# Design review: a minibinder for Naegleria Mediator complex subunit 29

Target, Mediator complex subunit 29 from Naegleria (possibly one domain of it): MSSSNPSTTAIDGSSSTPQPQNFSNHVENLDLRYLSLVKSIGKIAKDATNPNTNQDSNIEELKKNYEMFETACDNMYLFLANAKQDAIVLSLKKQQQQHHQQ

Starting binder: MSSSRKKFLKTQVNFQLTIVQVIKKLNPDNEEAKELIDELKEVEKEIDDEDEDPEVIFLKVVRLFRKIMRQFFGGNVEKFIEELNEFFKKKQ

In silico complex, binder last:
Amino acid sequence: MSSSNPSTTAIDGSSSTPQPQNFSNHVENLDLRYLSLVKSIGKIAKDATNPNTNQDSNIEELKKNYEMFETACDNMYLFLANAKQDAIVLSLKKQQQQHHQQ
Amino acid sequence: MSSSRKKFLKTQVNFQLTIVQVIKKLNPDNEEAKELIDELKEVEKEIDDEDEDPEVIFLKVVRLFRKIMRQFFGGNVEKFIEELNEFFKKKQ
Repeated sequence: MSSSNPSTTAIDGSSSTPQPQNFSNHVENLDLRYLSLVKSIGKIAKDATNPNTNQDSNIEELKKNYEMFETACDNMYLFLANAKQDAIVLSLKKQQQQHHQQ
Repeated sequence: MSSSRKKFLKTQVNFQLTIVQVIKKLNPDNEEAKELIDELKEVEKEIDDEDEDPEVIFLKVVRLFRKIMRQFFGGNVEKFIEELNEFFKKKQ
């Protein structure tokens, strides 16, 4: 009855399956923001072949997409940093729990 | 890695190389641009290595693009756009 596991749930216990979807959602968001940024660069290049085109709005769109891309990068970085920290904490708790029990 | 994901990643690396070459043309003494070229070529080799996880490679591509875009916005944006447009115009 002494399953010593706090219901912590599963940072590692389920890691073989459910975590890829959360990681995958972040990758999908990065795909979206990366592609949007690349497309805004492509639009500037396409409109440059049309001498009647004002590039100011394309440059503003590029800056906006860059800011969204940076945010997506920060979110992925935070996700990975939190996951790494959680794994380190769990490992230390398991090591202390084993030592305390003996 | 799927063939379509591999082609996507290679296309992105080639696109980024083009941008960095323009950055380097506008500022030949830019040591970070030289390092970015080397890093992009290393990632290109990793794409061909079937042992590599494509999501890890994509994150490297994203990280390098973040550095490239910081170089882009830190320099003369209008001049850089003009050089990019000339490159893409000739690529038609």

All structures and effects described here are computed predictions, judged at the binding interface, and none has been measured.

Mutant 1. F65P with R66Y makes predicted binding much weaker. In the starting binder, which is the working design, Phe65 on helix 3 rests against the target's Tyr34, Leu37, Val38 and Phe69, while Arg66 forms salt bridges to the target's Glu70 and Asp74. The mutant has no reliable bound arrangement. Proline probably disrupts the helix, and tyrosine cannot replace arginine's charge.

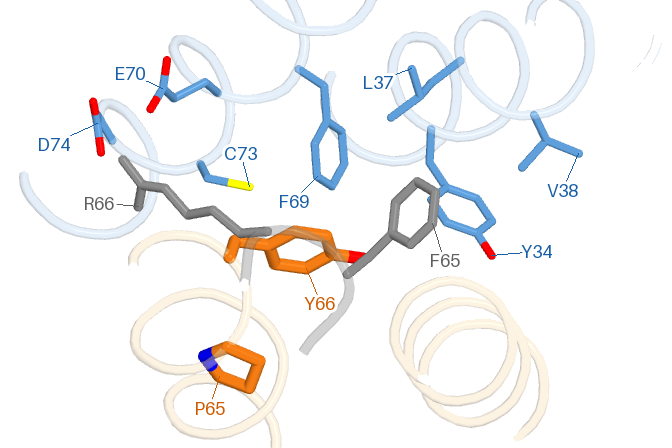
F65P and R66Y near target Tyr34, Phe69, Glu70 and Asp74, with old side chains gray, new ones orange and target residues blue. In every panel, a dashed line is a polar contact in that particular model; the description keeps to bonds found in a majority of the models.

Mutant 2. With Q12S and F65Y, the modelled interaction gets much weaker, and the binder cannot be placed with confidence. Its Gln12, on helix 1, normally hydrogen-bonds to target Tyr34. Serine may be too short to do so, and the hydroxyl added at position 65 may suit its hydrophobic surroundings poorly.

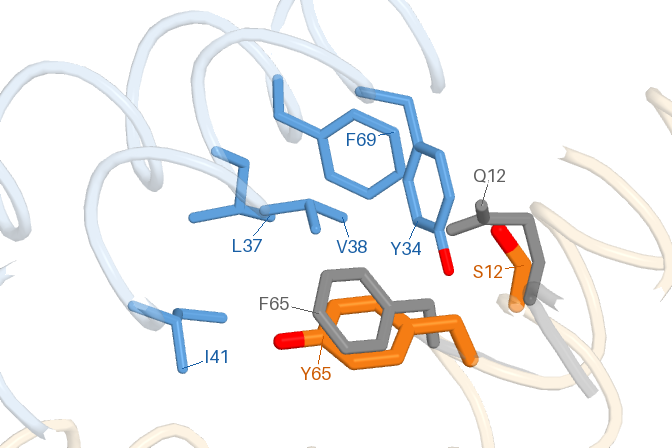
F65Y and Q12S beside target Tyr34, Leu37, Val38 and Phe69.

Mutant 3. Predicted binding is weaker with Q12A and F15Y. The binder's Ala12 still touches target Tyr34 but cannot hydrogen-bond through its side chain. Binder Phe15 lay against target Val38 and Ile41, whereas tyrosine keeps only Val38. Either loss could contribute.

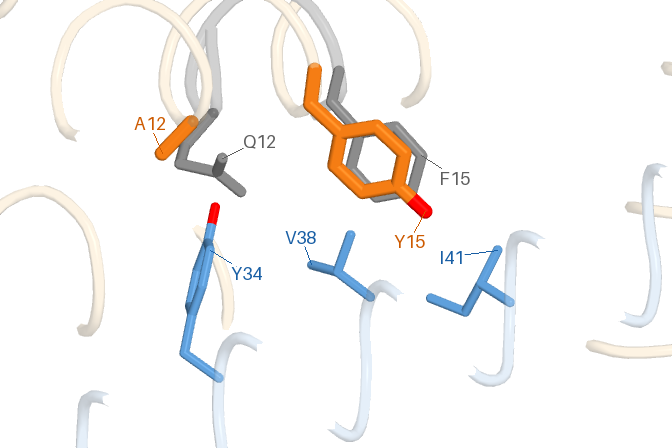
F15Y and Q12A with target Tyr34, Val38 and Ile41.

Mutant 4. F15M and R66N together leave the modelled interaction much weaker. No dependable complex emerges, so the explanation rests on what is removed: a ring against target Val38 and Ile41, and a positive charge beside target Glu70 and Asp74. Asparagine is both short and neutral.

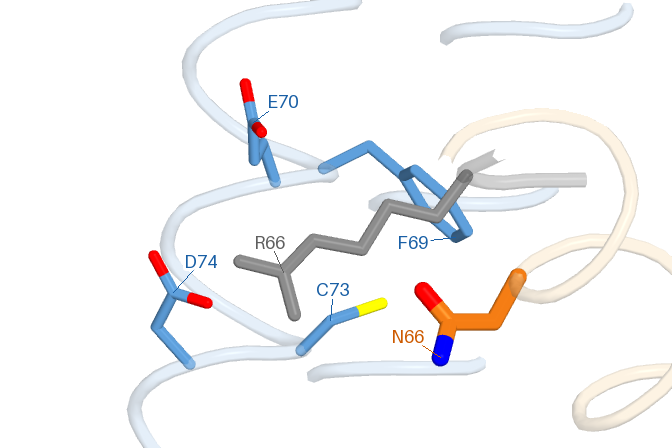
R66N near target Phe69, Glu70, Cys73 and Asp74.

Mutant 5. F58D plus R70Y gives much weaker predicted binding, with the binder's placement uncertain. Its Phe58, on helix 3, normally covers the target's Val27, Leu30, Asp31 and Tyr34, and its Arg70 pairs with target Glu70. Aspartate would put a negative charge near Asp31, while tyrosine gives up the salt bridge.

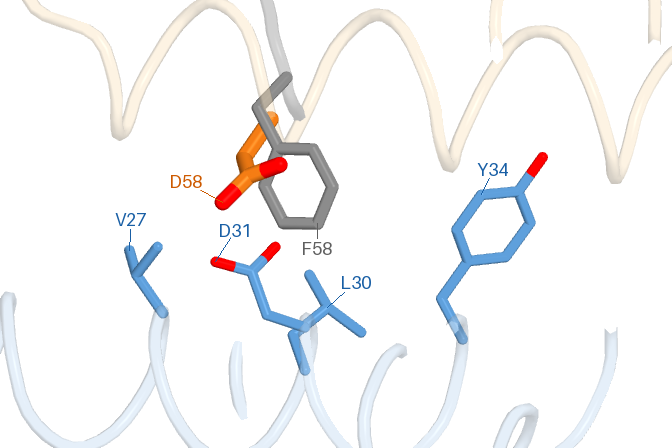
F58D among target Val27, Leu30, Asp31 and Tyr34.

Mutant 6. The modelled interaction also gets much weaker with F58K and R70Y, again without a trustworthy complex. Lysine could in principle pair with target Asp31, yet it brings no rescue. Because this mutant and the previous one share R70Y, neither isolates the cost of losing the binder's Phe58.

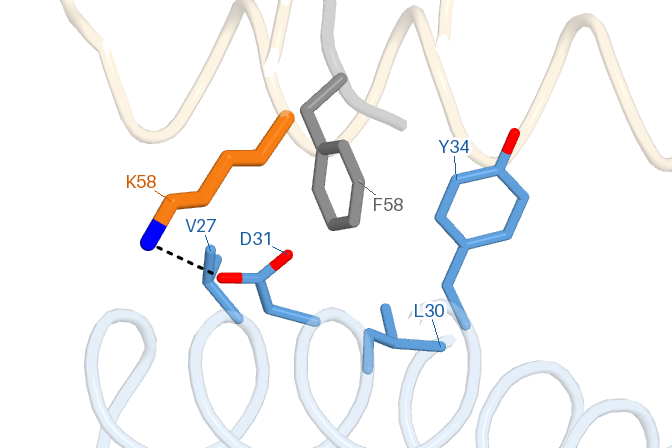
F58K among target Val27, Leu30, Asp31 and Tyr34.

Mutant 7. Q16M and M69T make predicted binding weaker. On helix 1, Met16 trades glutamine's hydrogen bond to target Tyr34 for simple packing. On helix 3, Met69 bridged target Ile41 and Tyr66, but the shorter threonine reaches only Tyr66. New contacts with target Leu30 and Thr49 apparently do not compensate.

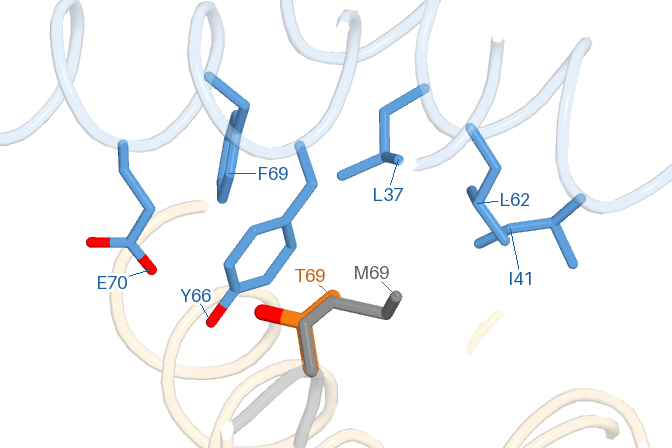
M69T near target Leu37, Ile41 and Tyr66.

Mutant 8. With R5K and F8L, predicted binding is much weaker, and no convincing bound structure results. On the binder's helix 1, Arg5 forms a salt bridge with target Asp31, and Phe8 leans on target Tyr34 and Leu35. The edits preserve charge and hydrophobicity respectively, so reach or shape may matter here.

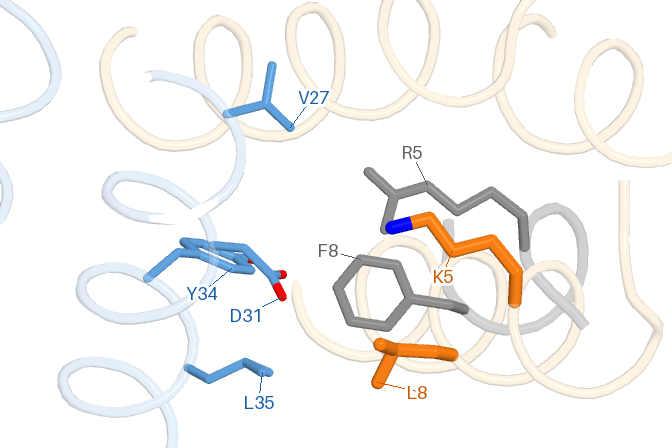
F8L and R5K beside target Asp31, Tyr34 and Leu35.

Mutant 9. The modelled interaction gets much weaker under F15K and F58L. The binder's Lys15 only grazes target Val38, and its Leu58 keeps target Asp31 while losing Val27, Leu30 and Tyr34. Neither seems able to cover the surface that phenylalanine did.

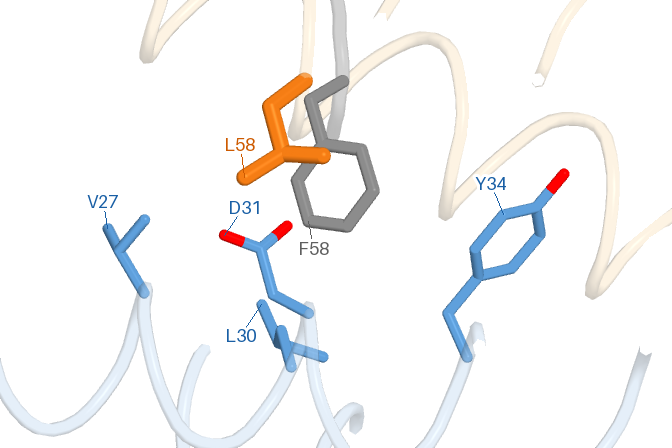
F58L with target Val27, Leu30, Asp31 and Tyr34.

Mutant 10. F58M with L84Y yields weaker predicted binding. The binder's Met58 retains only target Tyr34, and the salt bridge from binder Arg5 to target Asp31 disappears. On helix 4, Tyr84 settles against target Ile41 and Ala45, where leucine merely brushed Ile41. That gain may soften the losses, but it is not tested alone.

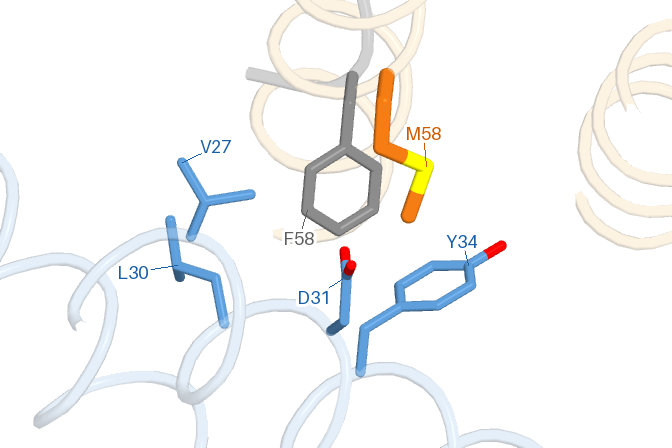
F58M with target Val27, Leu30, Asp31 and Tyr34.

Mutant 11. Predicted binding is much weaker with F8M and F58R. The binder's Met8 finds no lasting contact, its Arg58 scarcely reaches target Val27, and its Arg5 again loses target Asp31. Both rings that flanked target Tyr34 at these positions are gone, and flexible chains appear to be poor substitutes.

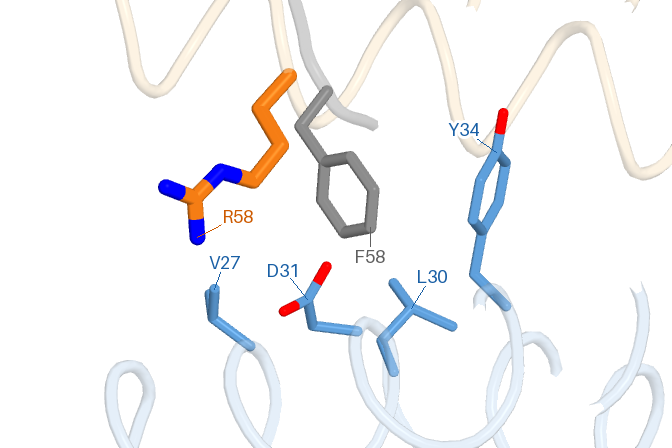
F58R with target Val27, Leu30, Asp31 and Tyr34.

Mutant 12. V77L and F88Y make the modelled interaction stronger, and this mutant becomes the working design. Both lie on the binder's helix 4. Leu77 just reaches target Lys63, where valine had no stable contact, and Tyr88 rests on target Ala45 as phenylalanine did. Binder Ile81 loses target Ile44. These small shifts do not clearly explain the gain.

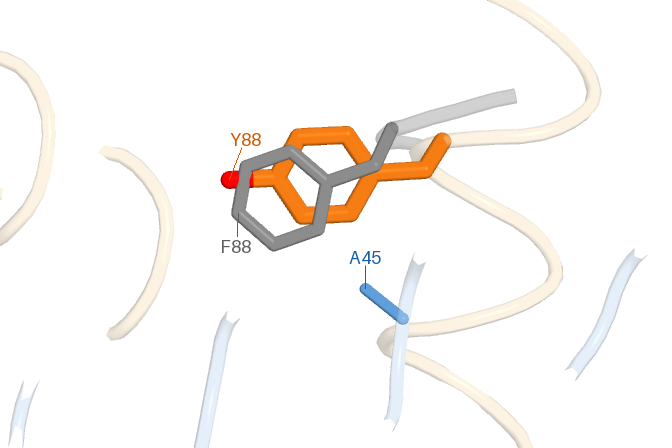
F88Y beside target Ala45.

Mutant 13. Against the new working design, F58W with F73Y makes predicted binding much weaker. The binder's Trp58 adds a hydrogen bond to target Asp31 but loses Val27 and Leu30. At the end of helix 3, Phe73 nestled against target Leu62, Lys63 and Tyr66, whereas tyrosine holds no consistent contact. Its hydroxyl may be hard to accommodate there.

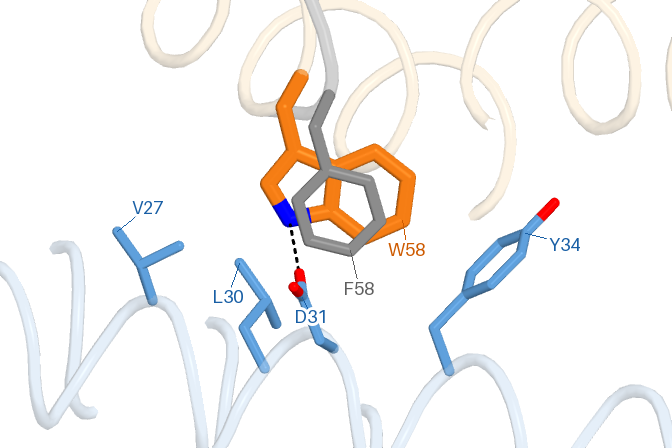
F58W with target Val27, Leu30, Asp31 and Tyr34.

Mutant 14. The modelled interaction gets weaker with I81M and Q92N. The binder's Met81, on helix 4, meets target Ile44 instead of Ile59, and the shorter Asn92 at its tail loses a faint contact with target Thr49. Branched isoleucine may fit better, though these contacts offer little explanation.

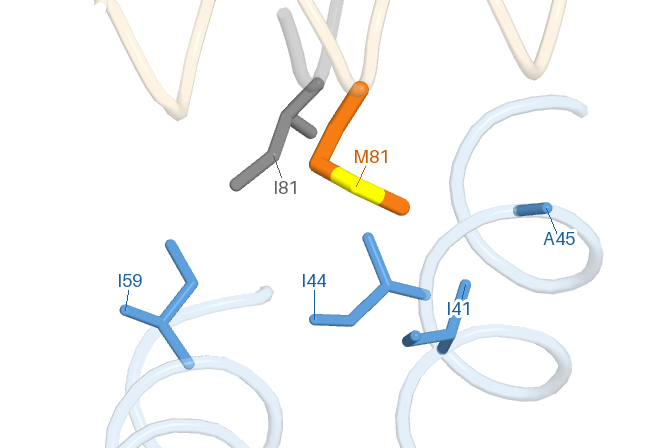
I81M near target Ile41, Ile44, Ala45 and Ile59.

Mutant 15. F15Q and N85D leave predicted binding much weaker. The binder's Gln15 abandons target Val38 and Ile41 and only skims Tyr34, while Asp85 on helix 4 loses asparagine's contact with target Ala48. Binder Phe58 and Val61 also slip off Tyr34. Polar or charged groups probably suit these nonpolar patches badly.

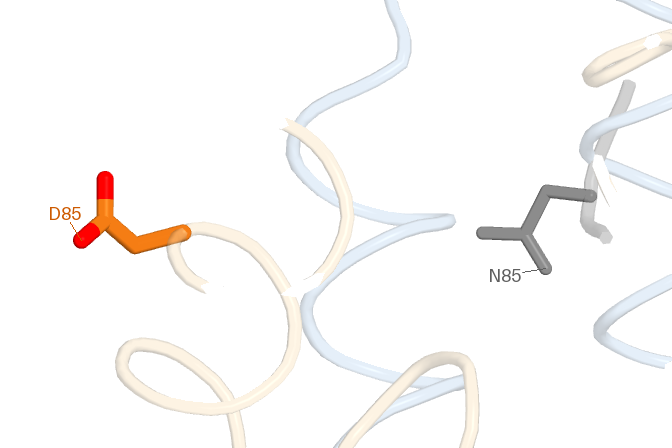
N85D, with the old binder laid onto the new pose and no target residue close enough to draw.

Mutant 16. With F15S and K89R, the modelled interaction gets much weaker. Neither new side chain stays in touch with the target, so Phe15's hold on target Val38 and Ile41 is lost, along with Lys89's on target Thr49. Serine is probably too small and polar to stand in for the ring.

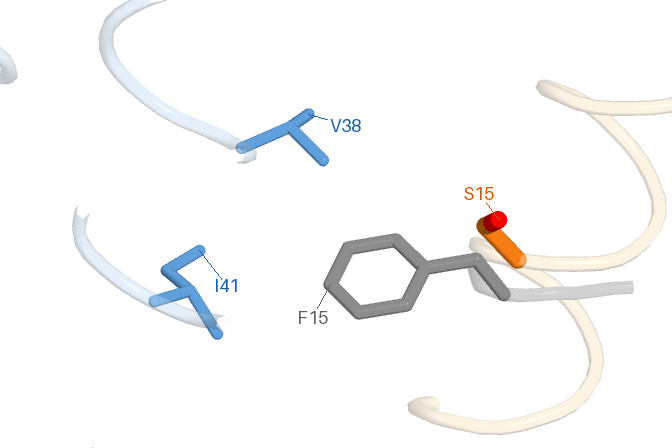
F15S near target Val38 and Ile41.

Mutant 17. Predicted binding is much weaker for F15L with R66Y. The binder's Leu15 keeps target Val38 but misses Ile41. Its Tyr66 preserves packing against target Phe69, Glu70 and Cys73 and hydrogen-bonds to Glu70, yet the salt bridges from positions 66 and 70 vanish. A hydrogen bond seems insufficient at this acidic patch, although F15L may share the blame.

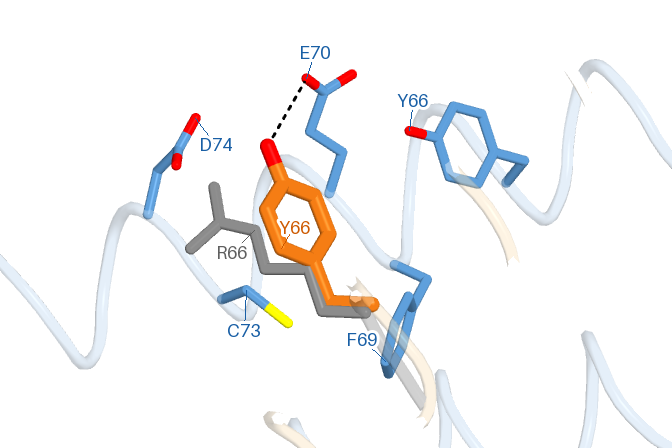
R66Y beside target Phe69, Glu70, Cys73 and Asp74.

Mutant 18. E55L and N85I make predicted binding stronger, and both are carried forward. On helix 3, Leu55 lies against target Phe23 and Val27, where the working design's glutamate only grazed Val27. On helix 4, Ile85 keeps target Ala48 and adds Ile44 and Gln55. Extra hydrophobic coverage at both ends of the interface plausibly outweighs binder Phe58 losing target Leu30 and binder Leu59 losing target Phe23.

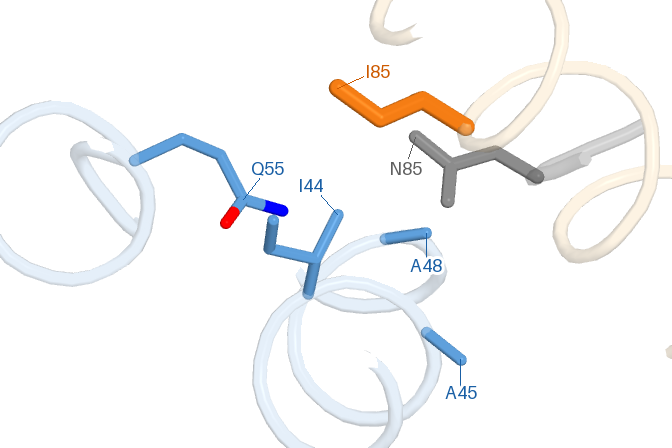
N85I with target Ile44, Ala45, Ala48 and Gln55.

The best design overall is mutant 18, which carries E55L, V77L, N85I and F88Y. Its interface is confidently modelled, and its predicted binding is much stronger than that of the starting binder.

Final binder: MSSSRKKFLKTQVNFQLTIVQVIKKLNPDNEEAKELIDELKEVEKEIDDEDEDPLVIFLKVVRLFRKIMRQFFGGNLEKFIEELIEFYKKKQ

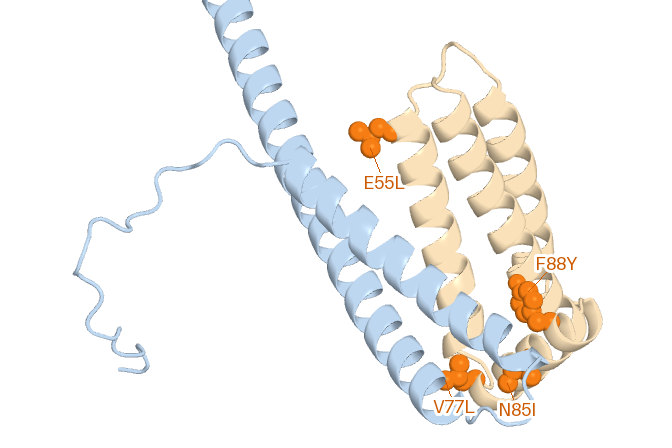
The final complex, with the target pale blue, the binder pale orange and side chains that differ from the start as orange spheres.

Against this largely hydrophobic, helical surface, the predictions favor keeping phenylalanine at binder positions 8, 15, 58, 65 and 73. The first four cover the target's stretch from Asp31 to Ile41, and Phe73 meets target Leu62, Lys63 and Tyr66. They also favor hydrogen bonds from binder Gln12 and Gln16 to target Tyr34, a long nonpolar Met69 reaching target Ile41, and positive Arg66 and Arg70 facing the acidic patch of target Glu70 and Asp74.

The predicted gains come at the edges, with hydrophobic Leu55 and Ile85 together, and with Leu77 and Tyr88 together, while Ile81 is retained. The predictions argue against proline in helix 3, neutral replacements for its interface arginines, and smaller, charged or even other aromatic side chains in place of the central phenylalanines. Because every mutant carries a pair of edits, each single-position preference remains an inference.